# Antibody substitutions at the interface with a DUF2591 protein

The target is a DUF2591 domain-containing protein from Nitrosomonadaceae.

Target sequence: MKVSELKDELLDYWVAKASDIAEVHVVDSNCLVNGSRWKPSVDWAQGGPIIEREGINLSHSLEPGSEHCTAYMRSGRHRQKGLTPLIAAMRCYVDFKFGDAVTD

Starting antibody Fv, with heavy (H:) and light (L:) chains each numbered sequentially: VH: QVQLVQSGAEVRKPGASVTVSCKTSGYTFTDYQIVWVRQAPGQGLEWMGVISRDGGNNYFAQKFKGRVTLTRDTSTSTVFMELSSLRSDDTAIYYCARKAVLKFGKSLIDAYVFWGQGTLVTVSS VL: DIVMTQSPLSLPVTPGEAASISCRSSQSLLSKYGYSFLDWYLQKPGQSPQLLIYLESKRFTGVPHRFSGSGSGTEFTLKISRVEAEDVGVYYCMQSLGLPTFGQGTKVEIK

In silico complex, binder last:
């Protein structure tokens, strides 16, 4: 599966894998870490620390209704887009750790 | 085929250290964590800890913190478990294991499917 | 740590009879989505552990249908409907809600 296609619980699952979290599960489309909901792609309290720690760069346009947010790392070597800054950033982080595709 | 092949049996005196290796094959080594579980004679399984894929966070059961060191050599696809300050109650079979992703409907569950053959460590005076 | 308690610790059985193994956790393993983070393993004599059941009741690939799991978030049961000689060994429950912990094991043996 291409990282650019990851969304929702699958994106959050691979972010947990990228973070080397010891226990992560997806149960009925809900990504759980230690039994608690894990959603860094929509929750700034969870995704923001990853952006800060990893030095993920963000840019976006003011035009709504498209994948207008771009995230990149390592001088643009890893670049991903998303409908929101968190989606773009989390895809970029997964790309950084696993490349532009993941094994399902 | 995923395989985990462990080093051979070890005998040590109390106070020494031991290192058990776990050589992996059949998958991309850096894509998965490796866990360690031990079993004392006539006793149950005891989860010890997990080594990160890329040198990030290692996690240990509280009982083993400070005595267990987990390392890896990516060039040989091998994980090493070192247990220091050995005591007689550290006599056990030590297993390495890897999770598999089990798919069920819209669920993804990691479970310990792949196990090494076990390594007996005997600590005696 | 989540403490897992098994009973009985020893279970002698006659081949063809049913067997039932209980496991209790010190806290609920139930997700809000109706599944509990509880797995069952079998360790046959001289072998490494093998996965039987995950998520309380889901059989791993290749596990015979005579094995079934059920539970209530804190109390779990593994049933073997008709025990075969190859089923001898030690059965462990394990929680995966947090960092894993095992029950003490239940030794199933032919009497």
């Amino acid at each position: 599966m291409k990282v650019s296609e990851l969304k929702d619980e699958l994106l959050d699952y691979w972010v947990a894998k990228a973070s080397d979290i010891a226990e992560v599960h997806v149960v009925d489309s809900n990504c759980l870490v230690n039994g608690s909901r894990w959603k860094p792609s929509v929750d700034w309290a969870q995704g923001g620390p990853i952006i800060e720690r990893e030095g993920i760069n963000l840019s976006h346009s003011l035009e709504p209704g498209s994948e207008h947010c771009t995230a990149y790392m390592r001088s643009g070597r890893h670049r991903q887009k998303g409908l929101t800054p968190l989606i773009a950033a989390m895809r970029c982080y997964v790309d950084f750790k696993f490349g532009d595709a993941v094994t399902d | 085929q995923v395989q985990l092949v462990q080093s051979g049996a070890e005998v040590r005196k109390p106070g020494a250290s031991v290192t058990v290796s776990c050589k992996t094959s059949g998958y991309t080594f850096t894509d998965y964590q490796i866990v360690w579980v031990r079993q004392a004679p006539g006793q149950g399984l005891e989860w010890m800890g997990v080594i990160s894929r890329d040198g990030g966070n290692n996690y240990f059961a509280q009982k083993f913190k400070g005595r267990v060191t987990l390392t890896r050599d990516t060039s040989t696809s091998t994980v090493f478990m070192e247990l220091s300050s050995l005591r007689s109650d550290d006599t056990a079979i030590y297993y390495c294991a890897r999770k598999a992703v089990l798919k069920f409907g819209k669920s993804l569950i990691d479970a310990y499917v792949f196990w090494g053959q076990g390594t007996l460590v005997t600590v005696s005076s | 740590d989540i403490v897992m308690t098994q009973s009985p610790l020893s279970l002698p059985v006659t081949p063809g009879e049913a067997a039932s193994i209980s496991c209790r956790s010190s806290q609920s393993l139930l997700s809000k989505y109706g599944y509990s983070f509880l797995d069952w393993y079998l360790q046959k004599p001289g072998q490494s552990p093998q996965l039987l059941i995950y998520l309380e009741s889901k059989r791993f690939t290749g596990v015979p249908h005579r094995f079934s799991g059920s539970g209530s978030g804190t109390e779990f049961t593994l049933k073997i409907s008709r025990v075969e000689a190859e089923d001898v060994g030690v059965y462990y429950c394990m929680q995966s809600l947090g960092l894993p912990t095992f029950g003490q094991g239940t030794k199933v043996e032919i009497k």

Every structure and outcome here reflects a computer model's view of the interface, and none is a laboratory measurement.

## Design 1

Is H:D31H predicted to bind the target better than its parent, the starting design? Yes, it is an improvement.

In CDR-H1, H:Asp31 only grazes Phe98 on a target helix, whereas histidine rests against it. A ring probably suits this aromatic surface better than a carboxylate does. H:Arg53 also gains contact with target Ala18 and Lys97, though H:Tyr112 loses its hydrogen bond to target Glu23. This design becomes the parent.

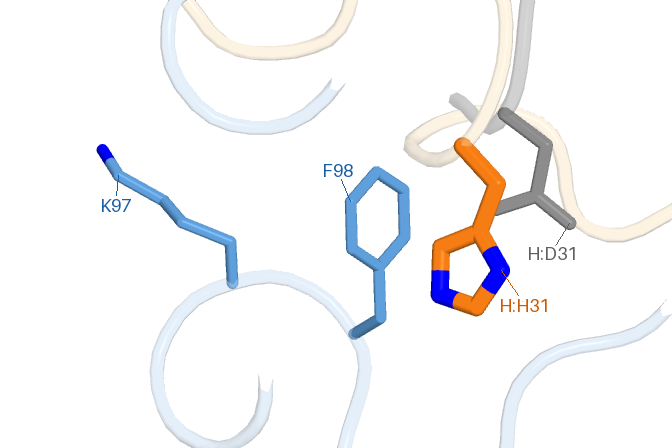
H:D31H beside target Lys97 and Phe98, with the old side chain gray, the new one orange and target residues blue. These views use one predicted model apiece and draw its polar contacts as dashes; a bond that most other predictions lack is treated as absent in the text.

## Design 2

Does H:L108F disrupt the modelled association with the target? Yes, association suffers, and the parent stays.

Like leucine, phenylalanine at this CDR-H3 position touches target Leu10, Tyr13 and Val26 and pairs with the Val26 backbone. The local contacts therefore do not explain the decline. The larger ring may shift the antibody, since H:Arg53 loses its contacts with target Ala18 and its packing against Lys97.

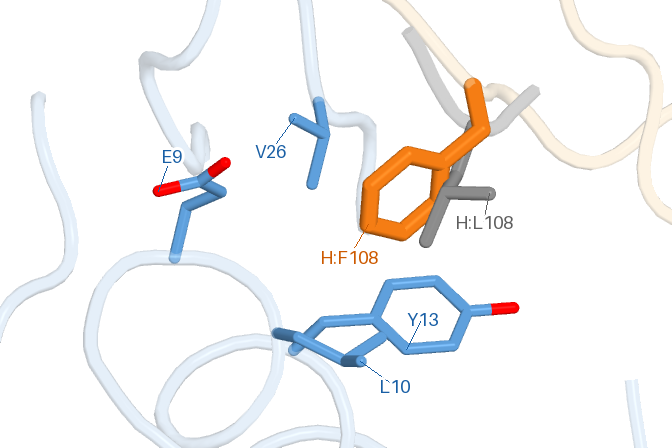
H:L108F with target Glu9, Leu10, Tyr13 and Val26.

## Design 3

What is the verdict on H:V101P + H:L108I? Favourable: predicted binding goes up, and both substitutions enter the parent.

In CDR-H3, H:Pro101 only brushes target Tyr13, which valine lay against. H:Ile108 gives up target Leu10 but keeps Tyr13, Val26 and the backbone pairing. These thinner contacts do not account for the gain. Proline restricts a loop and isoleucine favours an extended backbone, so either might help hold the bound shape.

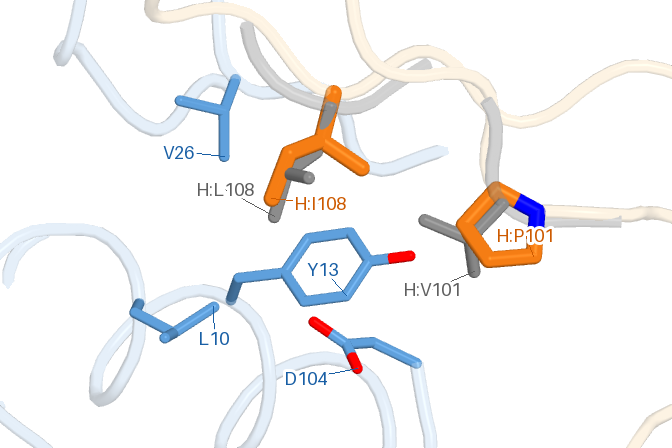
H:V101P + H:L108I with target Leu10, Tyr13, Val26 and Asp104.

## Design 4

Should we expect H:R53W + H:K106Y + L:Y33S to leave binding intact or change it? Predicted binding changes greatly for the worse, so the parent stays.

In CDR-H2, H:Arg53 forms a salt bridge with target Asp20 and hydrogen bonds to the Lys17 and Ala18 backbone. Tryptophan keeps the Lys17 bond but cannot supply the charge. H:Tyr106 largely preserves CDR-H3's contacts with target Asp28 and Ser29, while L:Ser33 in CDR-L1 still bonds to target Asn30 but loses Leu32. The missing arginine is a plausible cause, though it is not isolated.

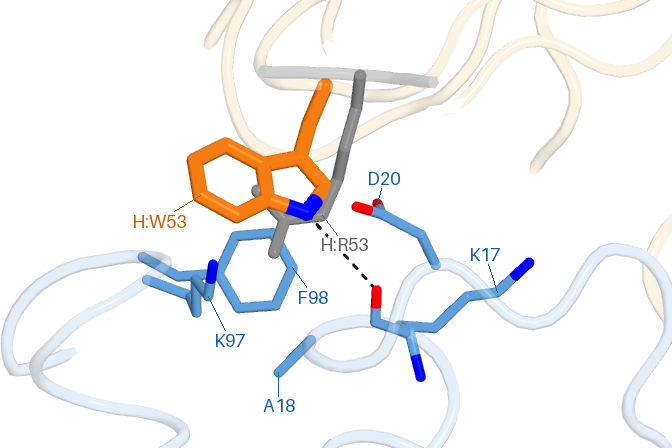
H:R53W with target Lys17, Ala18, Asp20, Lys97 and Phe98.

## Design 5

H:K103H: keep or toss? Toss, because predicted binding worsens sharply.

H:Lys103 in CDR-H3 forms a salt bridge with Asp104, the last residue of the target sequence. Histidine still touches it, but offers a hydrogen bond in place of the bridge. Histidine is shorter and mostly uncharged at neutral pH, which suggests that this site wants a positive charge with reach.

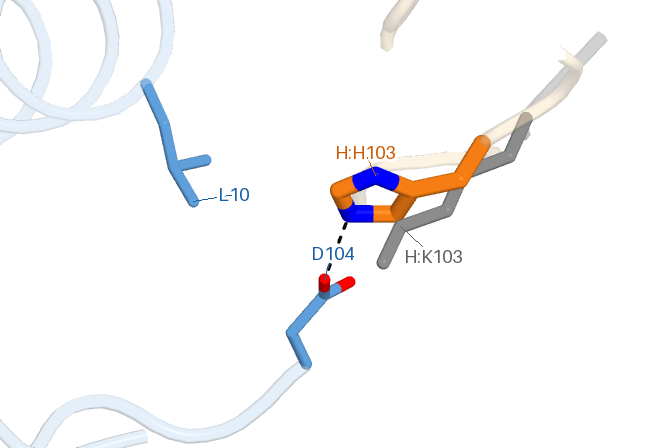
H:K103H with target Leu10 and Asp104.

## Design 6

In predicted binding, is H:D110E an improvement or a regression? Neither: it performs on par, and the parent stays.

Both acids at this CDR-H3 position hydrogen bond to target Tyr13 and form a salt bridge with Lys17 on the same helix. Glutamate adds some packing against Tyr13 and a backbone bond to target His25, while L:Ser96 loses its own bond to His25. The site seems to accept a carboxylate of either length.

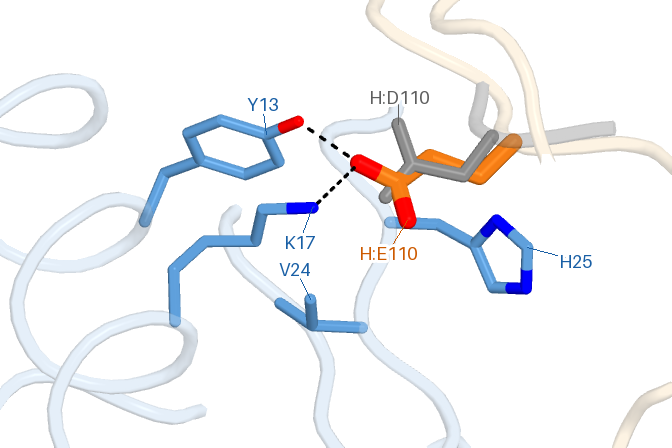
H:D110E with target Tyr13, Lys17, Val24 and His25.

## Design 7

Is H:Q33E + H:D110G + L:G98S predicted to improve on the parent? No, it is a large step backward and is dropped.

The complex cannot be modelled reliably, so its new contacts are unknown. Glycine removes the carboxylate that engages target Tyr13 and Lys17. In CDR-H1, H:Gln33 bonds to the target Asp20 backbone, and glutamate would put a negative charge near that acid. L:Gly98 in CDR-L3 has only marginal contact. Either heavy-chain substitution could be costly, but none of the three is tested alone.

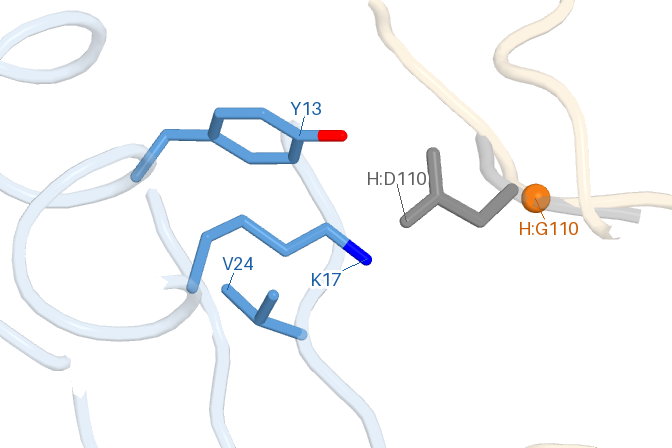
H:D110G with target Tyr13, Lys17 and Val24.

## Design 8

Does H:Y32H + H:D54N + L:K32E disrupt the predicted association? No, it promotes it, and all three pass into the parent.

In CDR-H2, H:Asn54 removes a negative charge close to target Asp20. In CDR-L1, L:Lys32 has no lasting contact, but glutamate lies against target Arg37 and bonds to its backbone. Both substitutions plausibly ease like-charge repulsion. H:His32 in CDR-H1 stays peripheral, skimming target Asp104 where tyrosine skims Thr103. L:Tyr35 also gains a hydrogen bond to target Asp28. The credit belongs to the set.

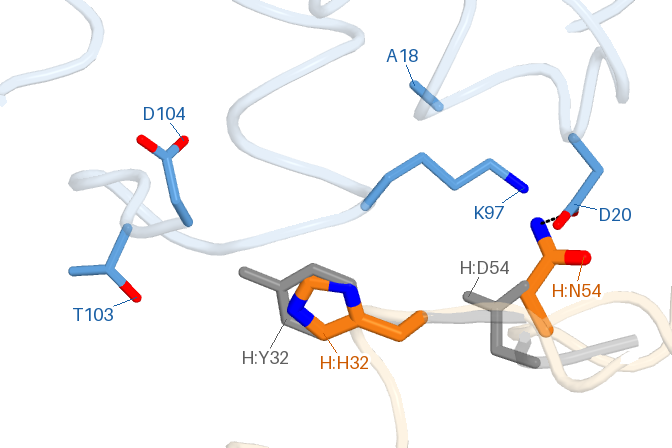
H:Y32H + H:D54N with target Ala18, Asp20, Lys97, Thr103 and Asp104.

## Design 9

How does L:F37Y + L:L97H rate for binding? Very unfavourably: predicted binding falls steeply, and the parent stays.

L:Phe37 in CDR-L1 covers His25, Val27 and Leu32 on the target's strands. Tyrosine retains only His25, perhaps because its hydroxyl fits poorly against the nonpolar side chains. Position L:97 in CDR-L3 makes only glancing contact as either leucine or histidine. L:Pro100 also loses touch with target Glu23.

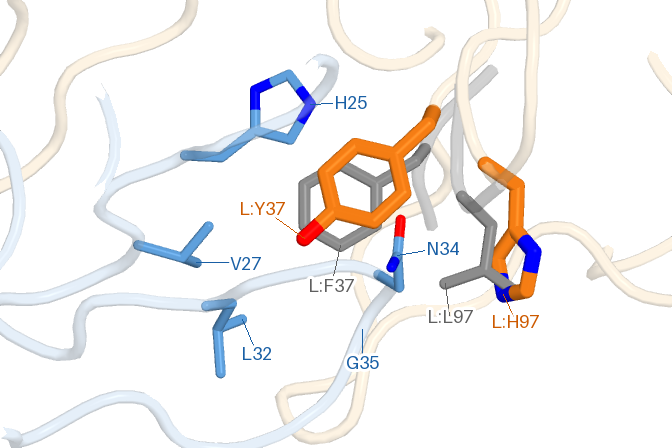
L:F37Y + L:L97H with target His25, Val27, Leu32, Asn34 and Gly35.

## Design 10

Is H:K99Y + L:S31G expected to preserve binding or alter it? It alters it for the worse and is not kept.

H:Lys99 in CDR-H3 bonds to the target Ala22 backbone and forms a salt bridge with Glu23. Tyrosine hydrogen bonds to Glu23 but loses both original interactions, and H:Gln33 lets go of target Asp20. Position L:31 in CDR-L1 has little contact before or after, so losing lysine beside this acidic loop is the likelier cause.

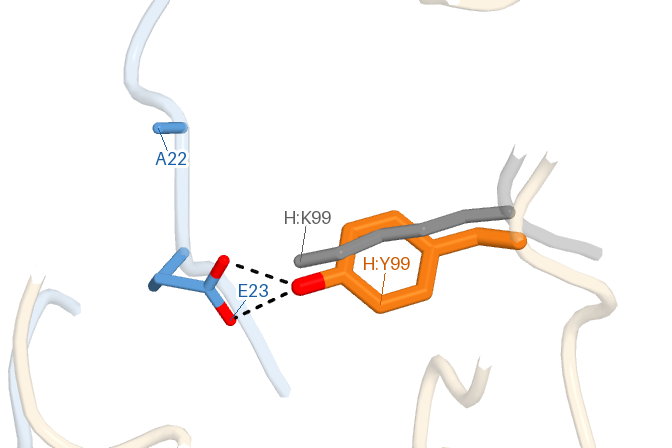
H:K99Y with target Ala22 and Glu23.

## Design 11

L:F37Y + L:L99K: worth keeping? No, modelled binding is far worse.

L:Tyr37 again loses target Val27 and Leu32, this time touching His25 and Gly35, and L:Pro100 again loses target Glu23. In CDR-L3, L:Leu99 only skims target Ala22 and Glu23, and lysine finds no stable partner. The same losses with a different companion substitution point toward the tyrosine, although it never appears alone.

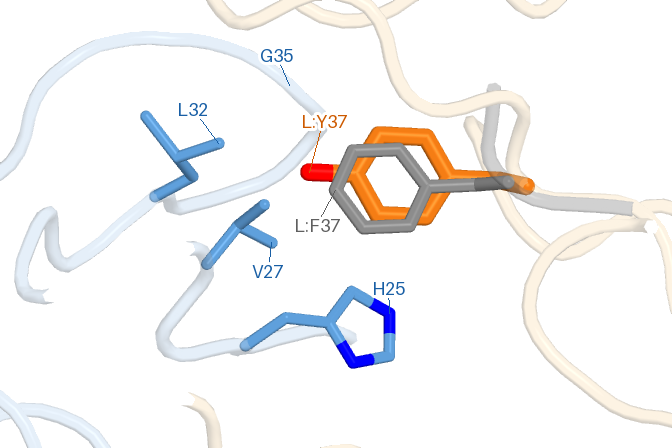
L:F37Y with target His25, Val27, Leu32 and Gly35.

## Design 12

Is H:K103R + H:D110E + L:P100S a predicted gain or a regression? A gain, and it becomes the parent.

H:Arg103 preserves the salt bridge to target Asp104, and H:Glu110 preserves the bonds to target Tyr13, Lys17 and His25. In CDR-L3, L:Ser100 hydrogen bonds to target Glu23, which proline can only lean against. H:Arg53 and H:Asn54 gain bonds to the backbone of target Ile21 and Lys97, respectively. H:D110E alone is neutral in design 6, so the benefit probably comes from the other substitutions or the combination.

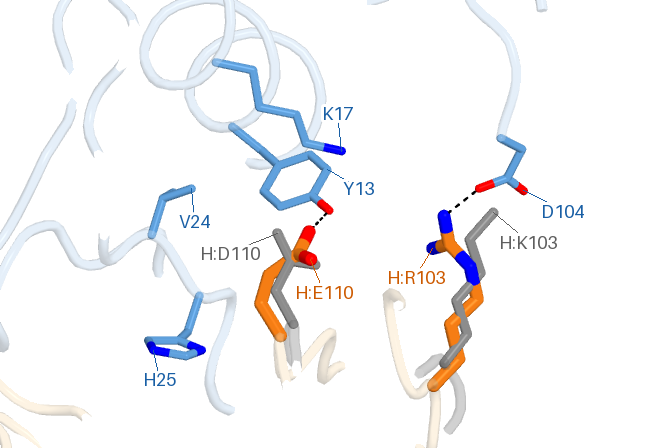
H:K103R + H:D110E with target Tyr13, Lys17, Val24, His25 and Asp104.

## Design 13

Does H:T28R + H:R53L + H:I109M improve predicted binding? No, it falls far behind the parent, which stays.

H:Leu53 makes no sustained contact, forfeiting arginine's salt bridge to target Asp20 and its bonds to the Lys17 and Ile21 backbone. Neighbouring asparagines form new hydrogen bonds, and H:Arg28 in CDR-H1 reaches the target Phe98 backbone, but these apparently do not compensate. H:Met109 in CDR-H3 sits against target His25, as isoleucine does.

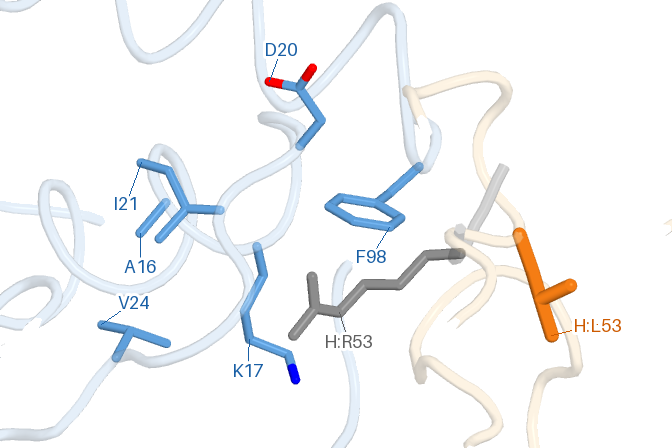
H:R53L with target Ala16, Lys17, Asp20, Ile21, Val24 and Phe98.

## Design 14

Does L:Y35E disturb the modelled association? No, it is about the same, and the parent is retained.

L:Tyr35 in CDR-L1 touches target Val27 and Asp28 and hydrogen bonds to the latter. Glutamate keeps Val27 but loses the bond and brings a like charge near Asp28, while H:His32 gains a bond to the target Asp104 backbone. The contacts do not clearly explain this tolerance, though solvent may screen the repulsion.

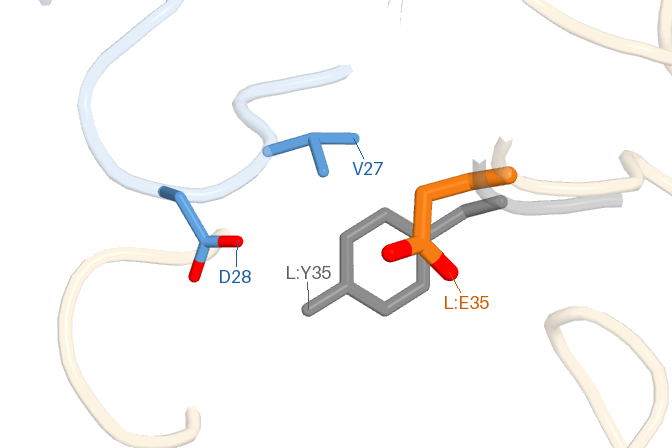
L:Y35E with target Val27 and Asp28.

## Design 15

What verdict does H:R103Y + H:S107T + L:Y33F earn? Unfavourable: predicted binding goes down, and the parent stays.

H:Tyr103 trades the salt bridge with target Asp104 for a hydrogen bond, echoing histidine in design 5. L:Phe33 lacks the hydroxyl that bonds to target Asn30, and L:Glu32 loses its bonds to target Gly35 and Arg37. H:Thr107 in CDR-H3 keeps the bond to the target Asp28 backbone and adds contact with Val26 and Val27. The lost polar interactions may outweigh that extra packing.

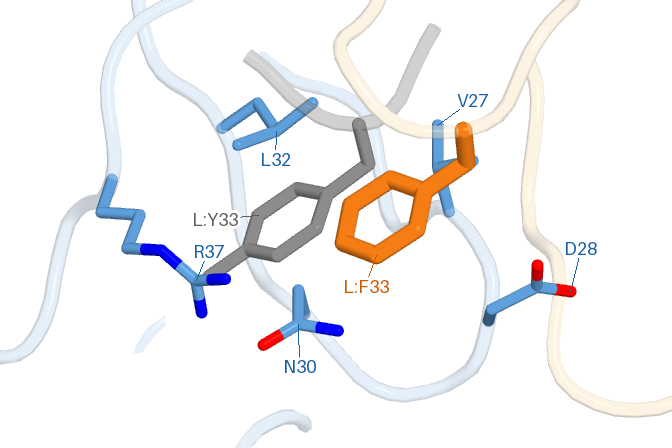
L:Y33F with target Val27, Asp28, Asn30, Leu32 and Arg37.

## Design 16

Should H:R53L + H:S107A + L:G98S leave predicted binding as it is? No, it becomes much worse, and the design is dropped.

H:Leu53 again disengages from the target. H:Ala107 has no hydroxyl to bond with the target Asp28 backbone, while L:Ser98, like glycine, only grazes target Glu23 and Asn34. Every design replacing H:Arg53 fares far worse and also loses the bond from H:Gln33 to target Asp20. That implicates the arginine, though other substitutions always accompany its loss.

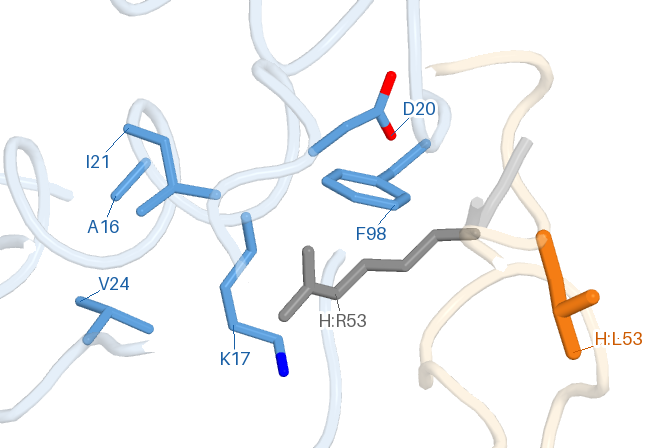
H:R53L with target Ala16, Lys17, Asp20, Ile21, Val24 and Phe98.

## Design 17

L:G98A: keep or toss? Either would do, as predicted binding is essentially unchanged. The parent stays.

Alanine, like glycine, makes only faint contact with target Glu23 and Asn34. Elsewhere, H:His31 picks up target Trp14 and H:His32 bonds to the target Asp104 backbone, without evident benefit. This CDR-L3 position seems to have room for a methyl group but little use for one.

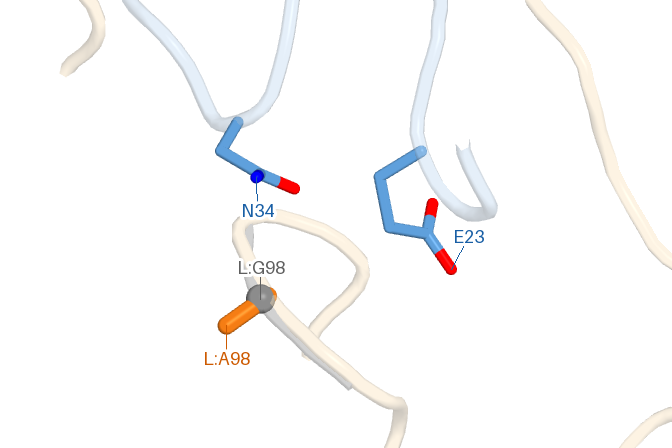
L:G98A with target Glu23 and Asn34.

## The resulting antibody

Design 12 is the best overall, with a confidently modelled interface and far better predicted binding than the start. It carries H:D31H + H:Y32H + H:D54N + H:V101P + H:K103R + H:L108I + H:D110E + L:K32E + L:P100S.

Final sequence: VH: QVQLVQSGAEVRKPGASVTVSCKTSGYTFTHHQIVWVRQAPGQGLEWMGVISRNGGNNYFAQKFKGRVTLTRDTSTSTVFMELSSLRSDDTAIYYCARKAPLRFGKSIIEAYVFWGQGTLVTVSS VL: DIVMTQSPLSLPVTPGEAASISCRSSQSLLSEYGYSFLDWYLQKPGQSPQLLIYLESKRFTGVPHRFSGSGSGTEFTLKISRVEAEDVGVYYCMQSLGLSTFGQGTKVEIK

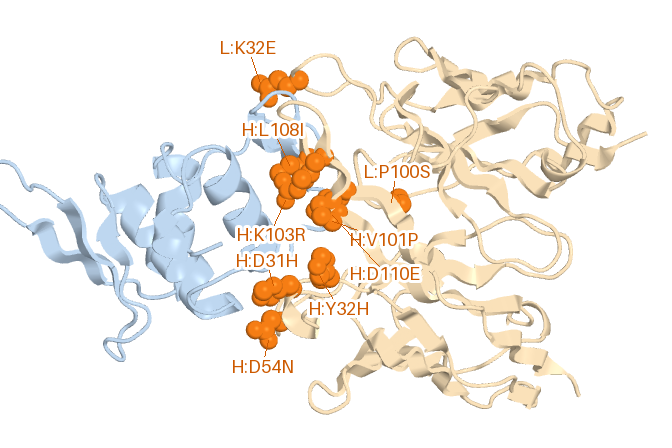
The whole final complex, with the target pale blue, the antibody pale orange and side chains that differ from the start shown as orange spheres.

## What this target wants from a binder

The predictions favour matched charges: H:Arg53 for target Asp20, H:Lys99 for Glu23, lysine or arginine at H:103 for Asp104, and either acid at H:110 for Tyr13 and Lys17. Designs that give up any of these charges fare worse, although only H:103 is isolated.

They also favour well-fitted packing: histidine at H:31 against target Phe98, isoleucine or leucine at H:108 against Tyr13 and Val26, and phenylalanine at L:37 over His25, Val27 and Leu32. CDR-H3 pairs with the target backbone at Val26 and Ser29, while H:Gln33, H:Ser107 and L:Tyr33 supply hydrogen bonds that seem worth preserving. Neutral H:Asn54, acidic L:Glu32 and hydroxyl-bearing L:Ser100 each help only as part of a set, as far as these designs show.

The predictions argue against rings or leucine in place of the salt-bridging residues, phenylalanine at H:108 and, probably, a hydroxyl at L:37. There is more latitude at L:35, which tolerates glutamate, and at L:98, which tolerates alanine.